Researcher: The target is a TIR domain-containing protein from Corynebacterium sp.: MTTTAYYSFHHKNDDHRVRLVHEIDTVTGQPLLEKQEWDRVKAGGNRAVKEWVDEKMSASDVVIVLVGGESAGRHWVGHEIEQAWEDGIPLLGVRIHGLAGAEGEVGEEGEDPFGRVDGVHGVPLFDPTQRDEHGEIDSAATLATLRERLPEWAGQGVIGA

The starting design is an antibody Fv: VH: QVQLVQSGAEVKKPGASVKVSCKASGYTFRSDPIHWVRQAPGQGLEWMGEISISIIYTNYNEKFKSRVTMTRDTSTSTVYMELSSLRSEDTAVYYCARQDYSTNKFLWGQGTTVTVSS VL: DIQMTQSPSSLSASVGDRVTITCRASQGISSLVAWYQQKPGKAPKLLIYSASSLNTGVPSRFSGSGSGTDFTFTISSLQPEDIATYYCQQYYDSRLTFGQGTKLEIK

How does it sit on the target?

Modeller: Every structure and binding outcome here is a computational prediction, not a measurement. Numbering runs sequentially along each chain.

Heavy CDR-H1 and CDR-H2 cover the target's helical stretch around His75, His79 and Glu82, and reach its Arg116 and Asp118. Heavy Tyr101, in CDR-H3, bridges target His75 and Trp76 to a second patch at Asn46 and Arg47. Light CDR-L1 rests on target Ala43 and Gly45.

Researcher: Heavy Phe29, in CDR-H1, lies against target Glu82, Gln83 and Glu86. Heavy Tyr101 forms that bridge, and heavy Ser102 grazes target Arg47 and Lys50. If we make heavy Phe29 to Trp, Tyr101 to Val and Ser102 to Arg, do we lose affinity?

Modeller: Yes, predicted affinity falls sharply. No reliable pose emerges. Valine may be too short to replace the tyrosine ring, but the three edits cannot be judged separately.

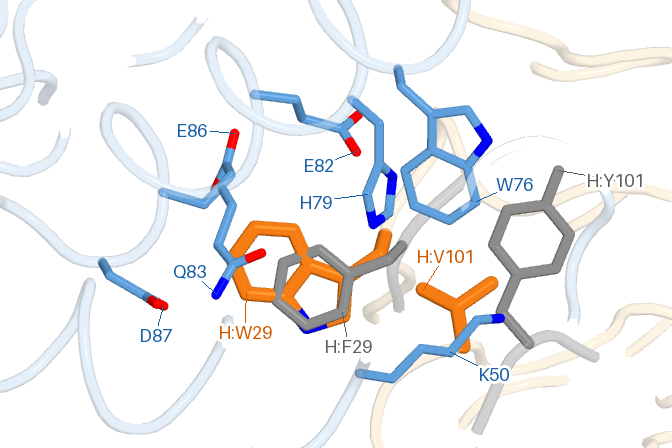
Heavy Tyr101 to Val and Phe29 to Trp near target Trp76, Glu82 and Glu86, with old side chains gray, new ones orange and target residues blue. Only one of the repeated predictions is pictured each time, with dashes for its possible hydrogen bonds; the text goes by what most predictions agree on, which may be fewer bonds.

Researcher: Heavy Arg30 forms a salt bridge with target Asp118. Suppose someone swapped in heavy Arg30 to Lys. Would that be an upgrade for binding?

Modeller: No, more of a wash in the predictions. Lysine loses the bridge and only brushes target Glu82, so that particular pairing seems dispensable. The working design keeps arginine.

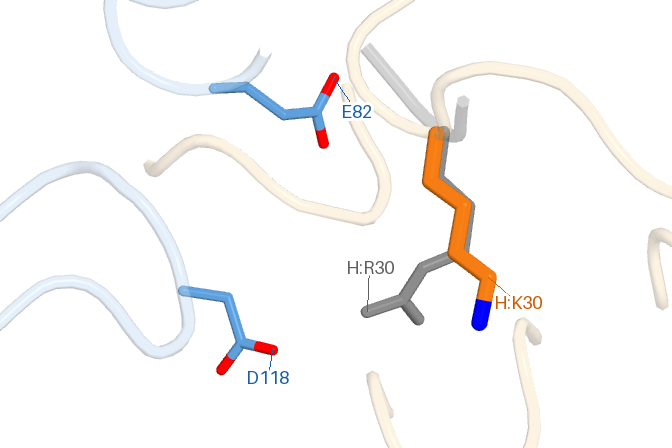
Heavy Arg30 to Lys, with target Glu82 and Asp118.

Researcher: Heavy Ser31 hydrogen-bonds to target His75, His79 and Glu82, and heavy Ser54 to target Glu82 and Asp118. Heavy Phe29 also leans on that glutamate. Would you expect heavy Phe29 to Thr, Ser31 to Asn and Ser54 to Ile to help engagement?

Modeller: No, they should hinder it badly. This candidate cannot be placed with confidence. Replacing both small hydroxyl side chains may disrupt the bonds around target Glu82, though no edit is isolated.

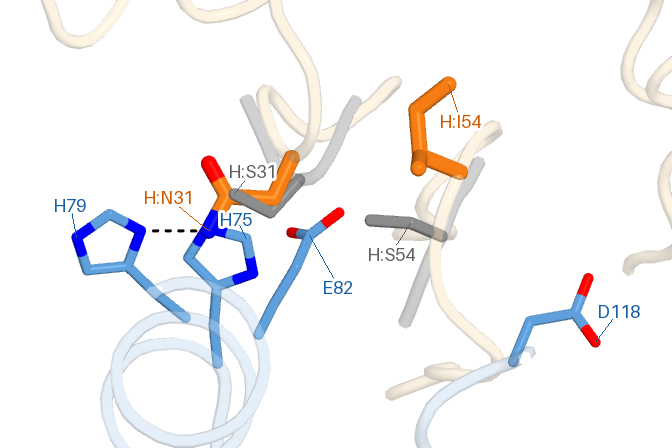
Heavy Ser31 to Asn and Ser54 to Ile, with target His75, His79, Glu82 and Asp118.

Researcher: Back at the salt bridge to target Asp118, what is your verdict on heavy Arg30 to Asn: a help, a hindrance, or neither?

Modeller: A predicted hindrance. Asparagine just skims target Glu82, heavy Arg72 takes over the bridge, and heavy Phe29 loses contact with target Glu82 and Gln83. Since lysine is tolerated, positive charge near this acidic patch probably matters more than the bridge itself.

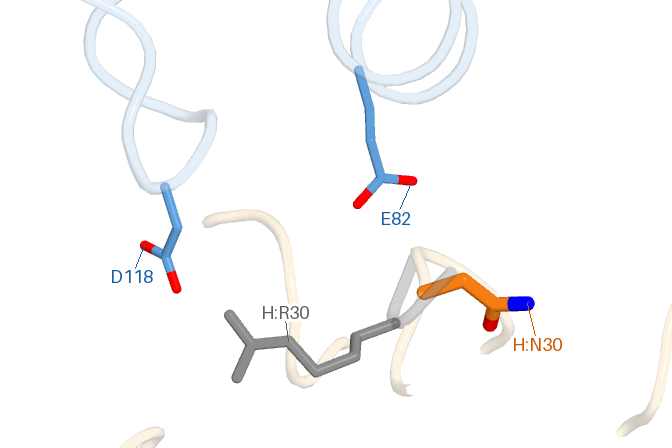
Heavy Arg30 to Asn, with target Glu82 and Asp118.

Researcher: Heavy Tyr57, in CDR-H2, rests on target His75. Should heavy Tyr57 to Trp go into the affinity-maturation round?

Modeller: Optional; modelled binding seems unaffected. Tryptophan covers the same histidine, suggesting either ring serves, while heavy Phe29 slips off target Glu82 and Gln83. Tyrosine stays.

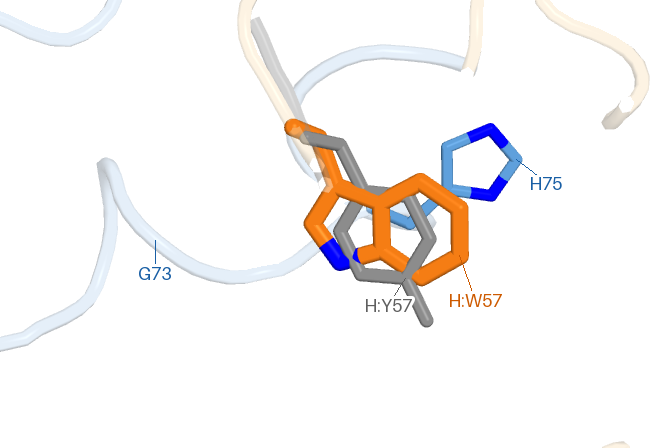
Heavy Tyr57 to Trp, with target Gly73 and His75.

Researcher: Heavy Ile56 holds target Arg116 through packing and backbone hydrogen bonds, heavy Tyr101 spans the two patches, and light Leu32 covers target Gly45. If we make heavy Ile56 to Leu, heavy Tyr101 to Val and light Leu32 to Ala, do we lose affinity?

Modeller: Yes, computed affinity drops steeply, with no dependable pose to inspect. Shrinking two contacting side chains plausibly strips away packing. The valine is again a suspect, but again it comes with other edits.

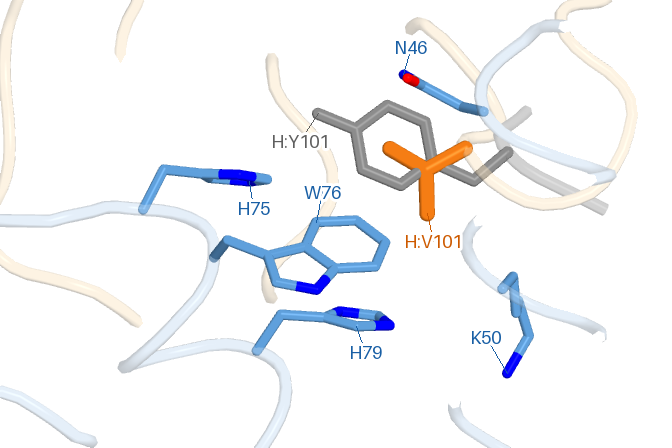
Heavy Tyr101 to Val, with target Asn46, His75 and Trp76.

Researcher: Heavy Phe29 and Ser31 both meet target Glu82, and heavy Ile56 meets target Arg116. Suppose someone swapped in heavy Phe29 to Ile, Ser31 to Asp and Ile56 to Gln. An upgrade?

Modeller: No, a predicted downgrade. The isoleucine finds no lasting contact, while the glutamine stays on target Arg116 and bonds to Asp118. The aspartate still bonds to target His75 and His79, but puts negative charge beside Glu82. The pose shifts, and heavy Arg30 and Ser54 lose their bonds to the acidic patch. Charge repulsion is a plausible contributor.

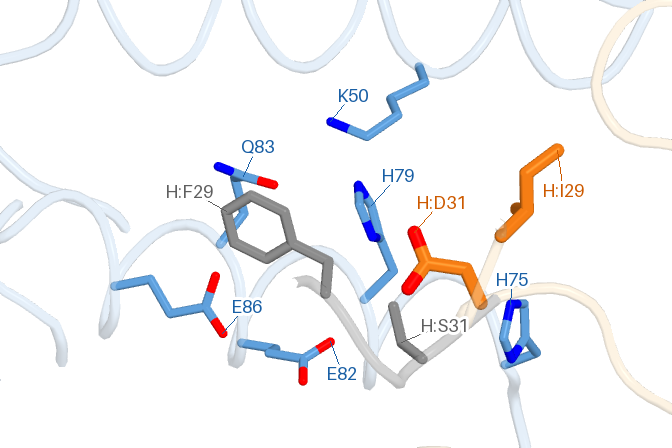
Heavy Ser31 to Asp and Phe29 to Ile, with target His75, His79, Glu82 and Glu86.

Researcher: Heavy Ser102 and Asn104 lightly touch the patch around target Arg47, and light Leu32 sits on target Gly45. Your verdict on heavy Ser102 to Leu, heavy Asn104 to Leu and light Leu32 to Val: help, hindrance, or neither?

Modeller: A large hindrance, as modelled. No convincing binding pose appears, so contacts cannot explain it. The leucines may be poor partners for a polar, positively charged surface.

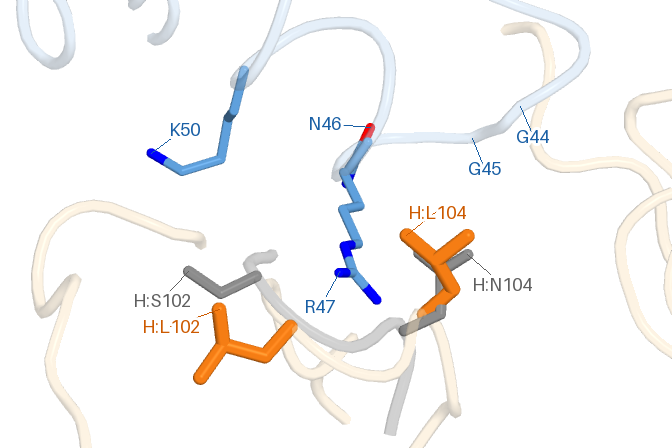
Heavy Asn104 to Leu and Ser102 to Leu, with target Asn46, Arg47 and Lys50.

Researcher: The heavy Phe29 ring lies across target Glu82, Gln83 and Glu86. Should heavy Phe29 to Ser, alone, go into the maturation round?

Modeller: Yes; it is predicted to boost binding, and it joins the working design. Serine makes no stable contact, but heavy Ile55 now packs against target His79. Removing a bulky hydrophobic ring from an acidic surface may let the neighbouring loop settle. The earlier threonine and isoleucine here came with other edits, which could have masked any benefit.

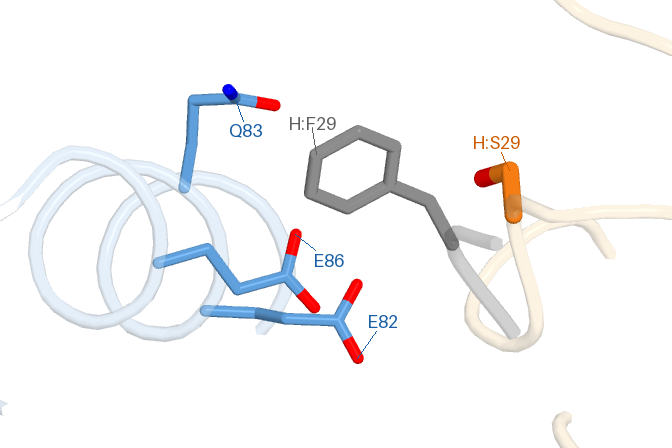
Heavy Phe29 to Ser, with target Glu82, Gln83 and Glu86.

Researcher: In this working design, heavy Asn104 hydrogen-bonds to the backbone of target Gly44 and Arg47. If we make heavy Asn104 to Asp, do we lose affinity?

Modeller: No, we gain predicted affinity, and the edit is kept. Aspartate packs against target Arg47 and forms a salt bridge with it, although heavy Ser102 loses its bond there. The likely advantage is a complementary charge with almost no change in size.

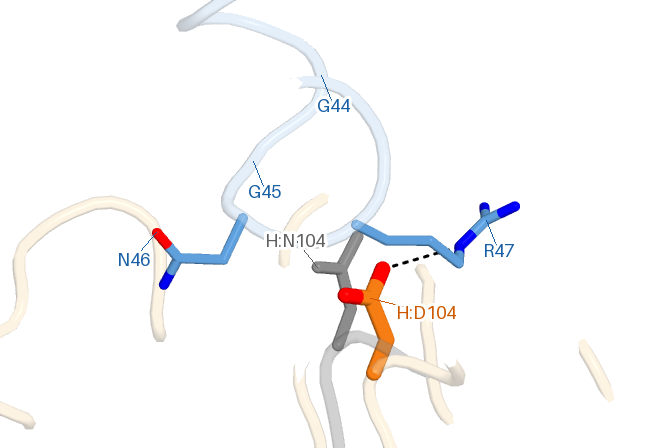
Heavy Asn104 to Asp, with target Gly44 and Arg47.

Researcher: Heavy Ser52, in CDR-H2, hardly reaches target His75. Suppose someone swapped in heavy Ser52 to Gly. Would that be an upgrade?

Modeller: No, a computed downgrade. Glycine has no steady contact. Heavy Gln99 gains a bond to target Asn46, but heavy Ser31 loses its bonds to target His79 and Glu82, and heavy Tyr101 its backbone bond to target Arg47. The serine may support the loops' shape in a way flexible glycine cannot.

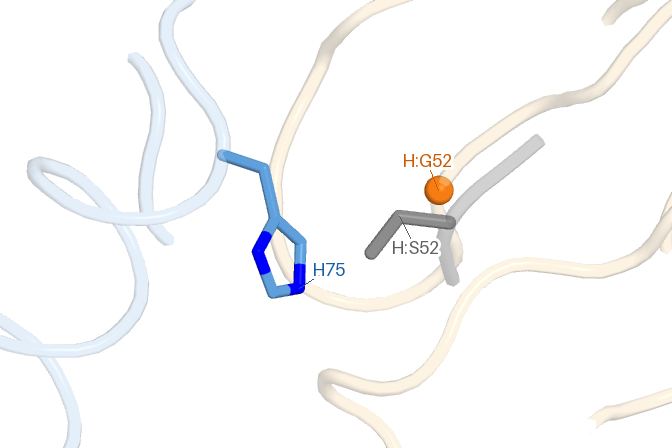
Heavy Ser52 to Gly, with target His75.

Researcher: Heavy Thr58 has no consistent target contact, heavy Gln99 grazes target Asn46, and light Ser30 touches target Ala43 and bonds to its backbone. Would you expect heavy Thr58 to Glu, heavy Gln99 to Asp and light Ser30 to Ala to help engagement?

Modeller: Yes, they are expected to help, and all three carry forward. Heavy Asp99 hydrogen-bonds to target Asn46, light Ala30 keeps the packing without the bond, and heavy Glu58 stays off the target. The new bond may explain the gain, but the credit belongs to the set.

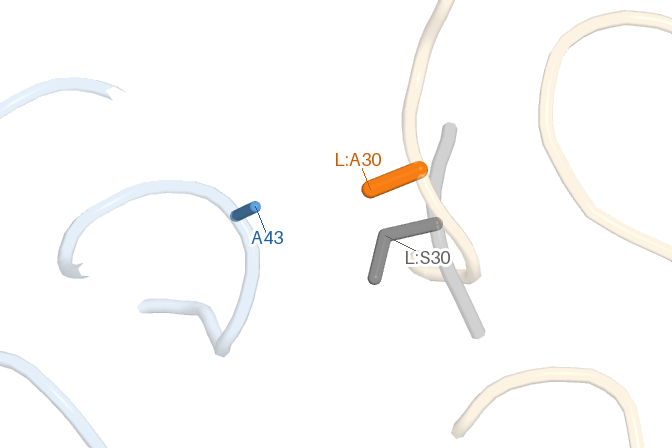
Light Ser30 to Ala, with target Ala43.

Researcher: Heavy Ser54 bonds to target Glu82 and, backbone to backbone, to Asp118. Is heavy Ser54 to Phe a help, a hindrance, or neither?

Modeller: A hindrance to predicted binding. Phenylalanine keeps the backbone bond and lies against target Asp118, but has no hydroxyl for Glu82. Heavy Ser31 also loses its bond to that glutamate, and heavy Tyr101 its bond to target Arg47. A new salt bridge from heavy Arg30 to target Glu82 apparently cannot replace the paired serines.

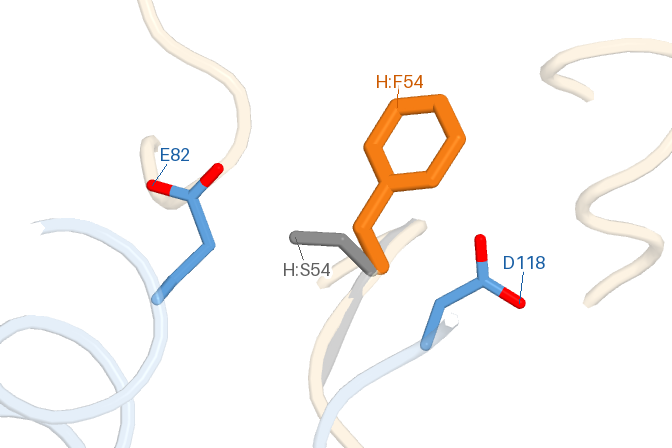
Heavy Ser54 to Phe, with target Glu82 and Asp118.

Researcher: Heavy Tyr101 nestles against target Asn46, His75 and Trp76, bonding to His75 and the Arg47 backbone. Should heavy Tyr101 to Lys go into the maturation round?

Modeller: No; it is predicted to undermine binding severely. Lysine only brushes target Asn46, Arg47 and Lys50. Heavy Asp104 picks up contacts, but heavy Asp99 and light Ala30 lose theirs. The missing ring is the likely cause, consistent with both valine candidates, and positive charge beside this basic patch may add to the cost.

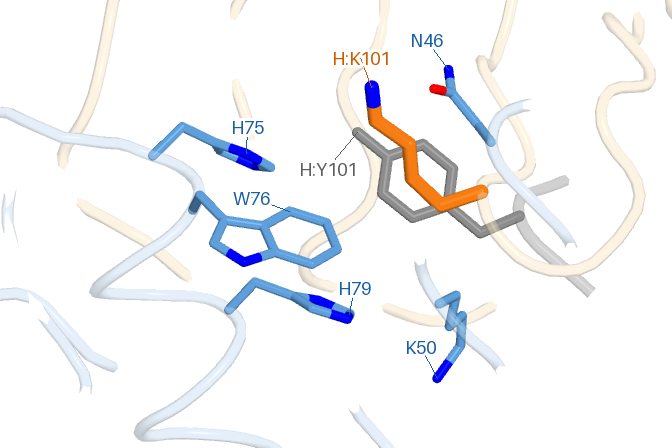
Heavy Tyr101 to Lys, with target Asn46, Lys50, His75 and Trp76.

Researcher: Which design comes out best overall?

Modeller: The one carrying heavy Phe29 to Ser, Thr58 to Glu, Gln99 to Asp and Asn104 to Asp, plus light Ser30 to Ala. It is predicted to bind far better than the start, with a confidently modelled interface: VH: QVQLVQSGAEVKKPGASVKVSCKASGYTSRSDPIHWVRQAPGQGLEWMGEISISIIYENYNEKFKSRVTMTRDTSTSTVYMELSSLRSEDTAVYYCARDDYSTDKFLWGQGTTVTVSS VL: DIQMTQSPSSLSASVGDRVTITCRASQGIASLVAWYQQKPGKAPKLLIYSASSLNTGVPSRFSGSGSGTDFTFTISSLQPEDIATYYCQQYYDSRLTFGQGTKLEIK

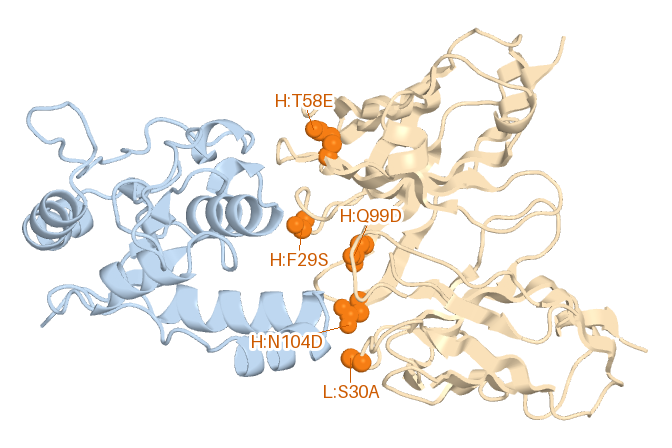
The final complex, with the target pale blue, the binder pale orange and side chains that differ from the start as orange spheres.

Researcher: What does this target want from a binder?

Modeller: The predictions favor tyrosine at heavy 101, against target Asn46, His75 and Trp76, with matched chemistry on either side. Toward target Arg47, they favor aspartate at heavy 104 and, less certainly, at heavy 99. Toward target Glu82 and Asp118, they favor serines at heavy 31 and 54, a positive residue at heavy 30, and serine over phenylalanine at heavy 29.

Heavy Ile55 and Ile56, an aromatic ring at heavy 57, and light Ala30 and Leu32 supply surrounding packing, while heavy Ser52 seems to provide support. The predictions argue against removing the ring at heavy 101, adding bulk at heavy 54, or placing glycine at heavy 52. More tentatively, they disfavor negative charge beside target Glu82 and hydrophobic side chains facing target Arg47.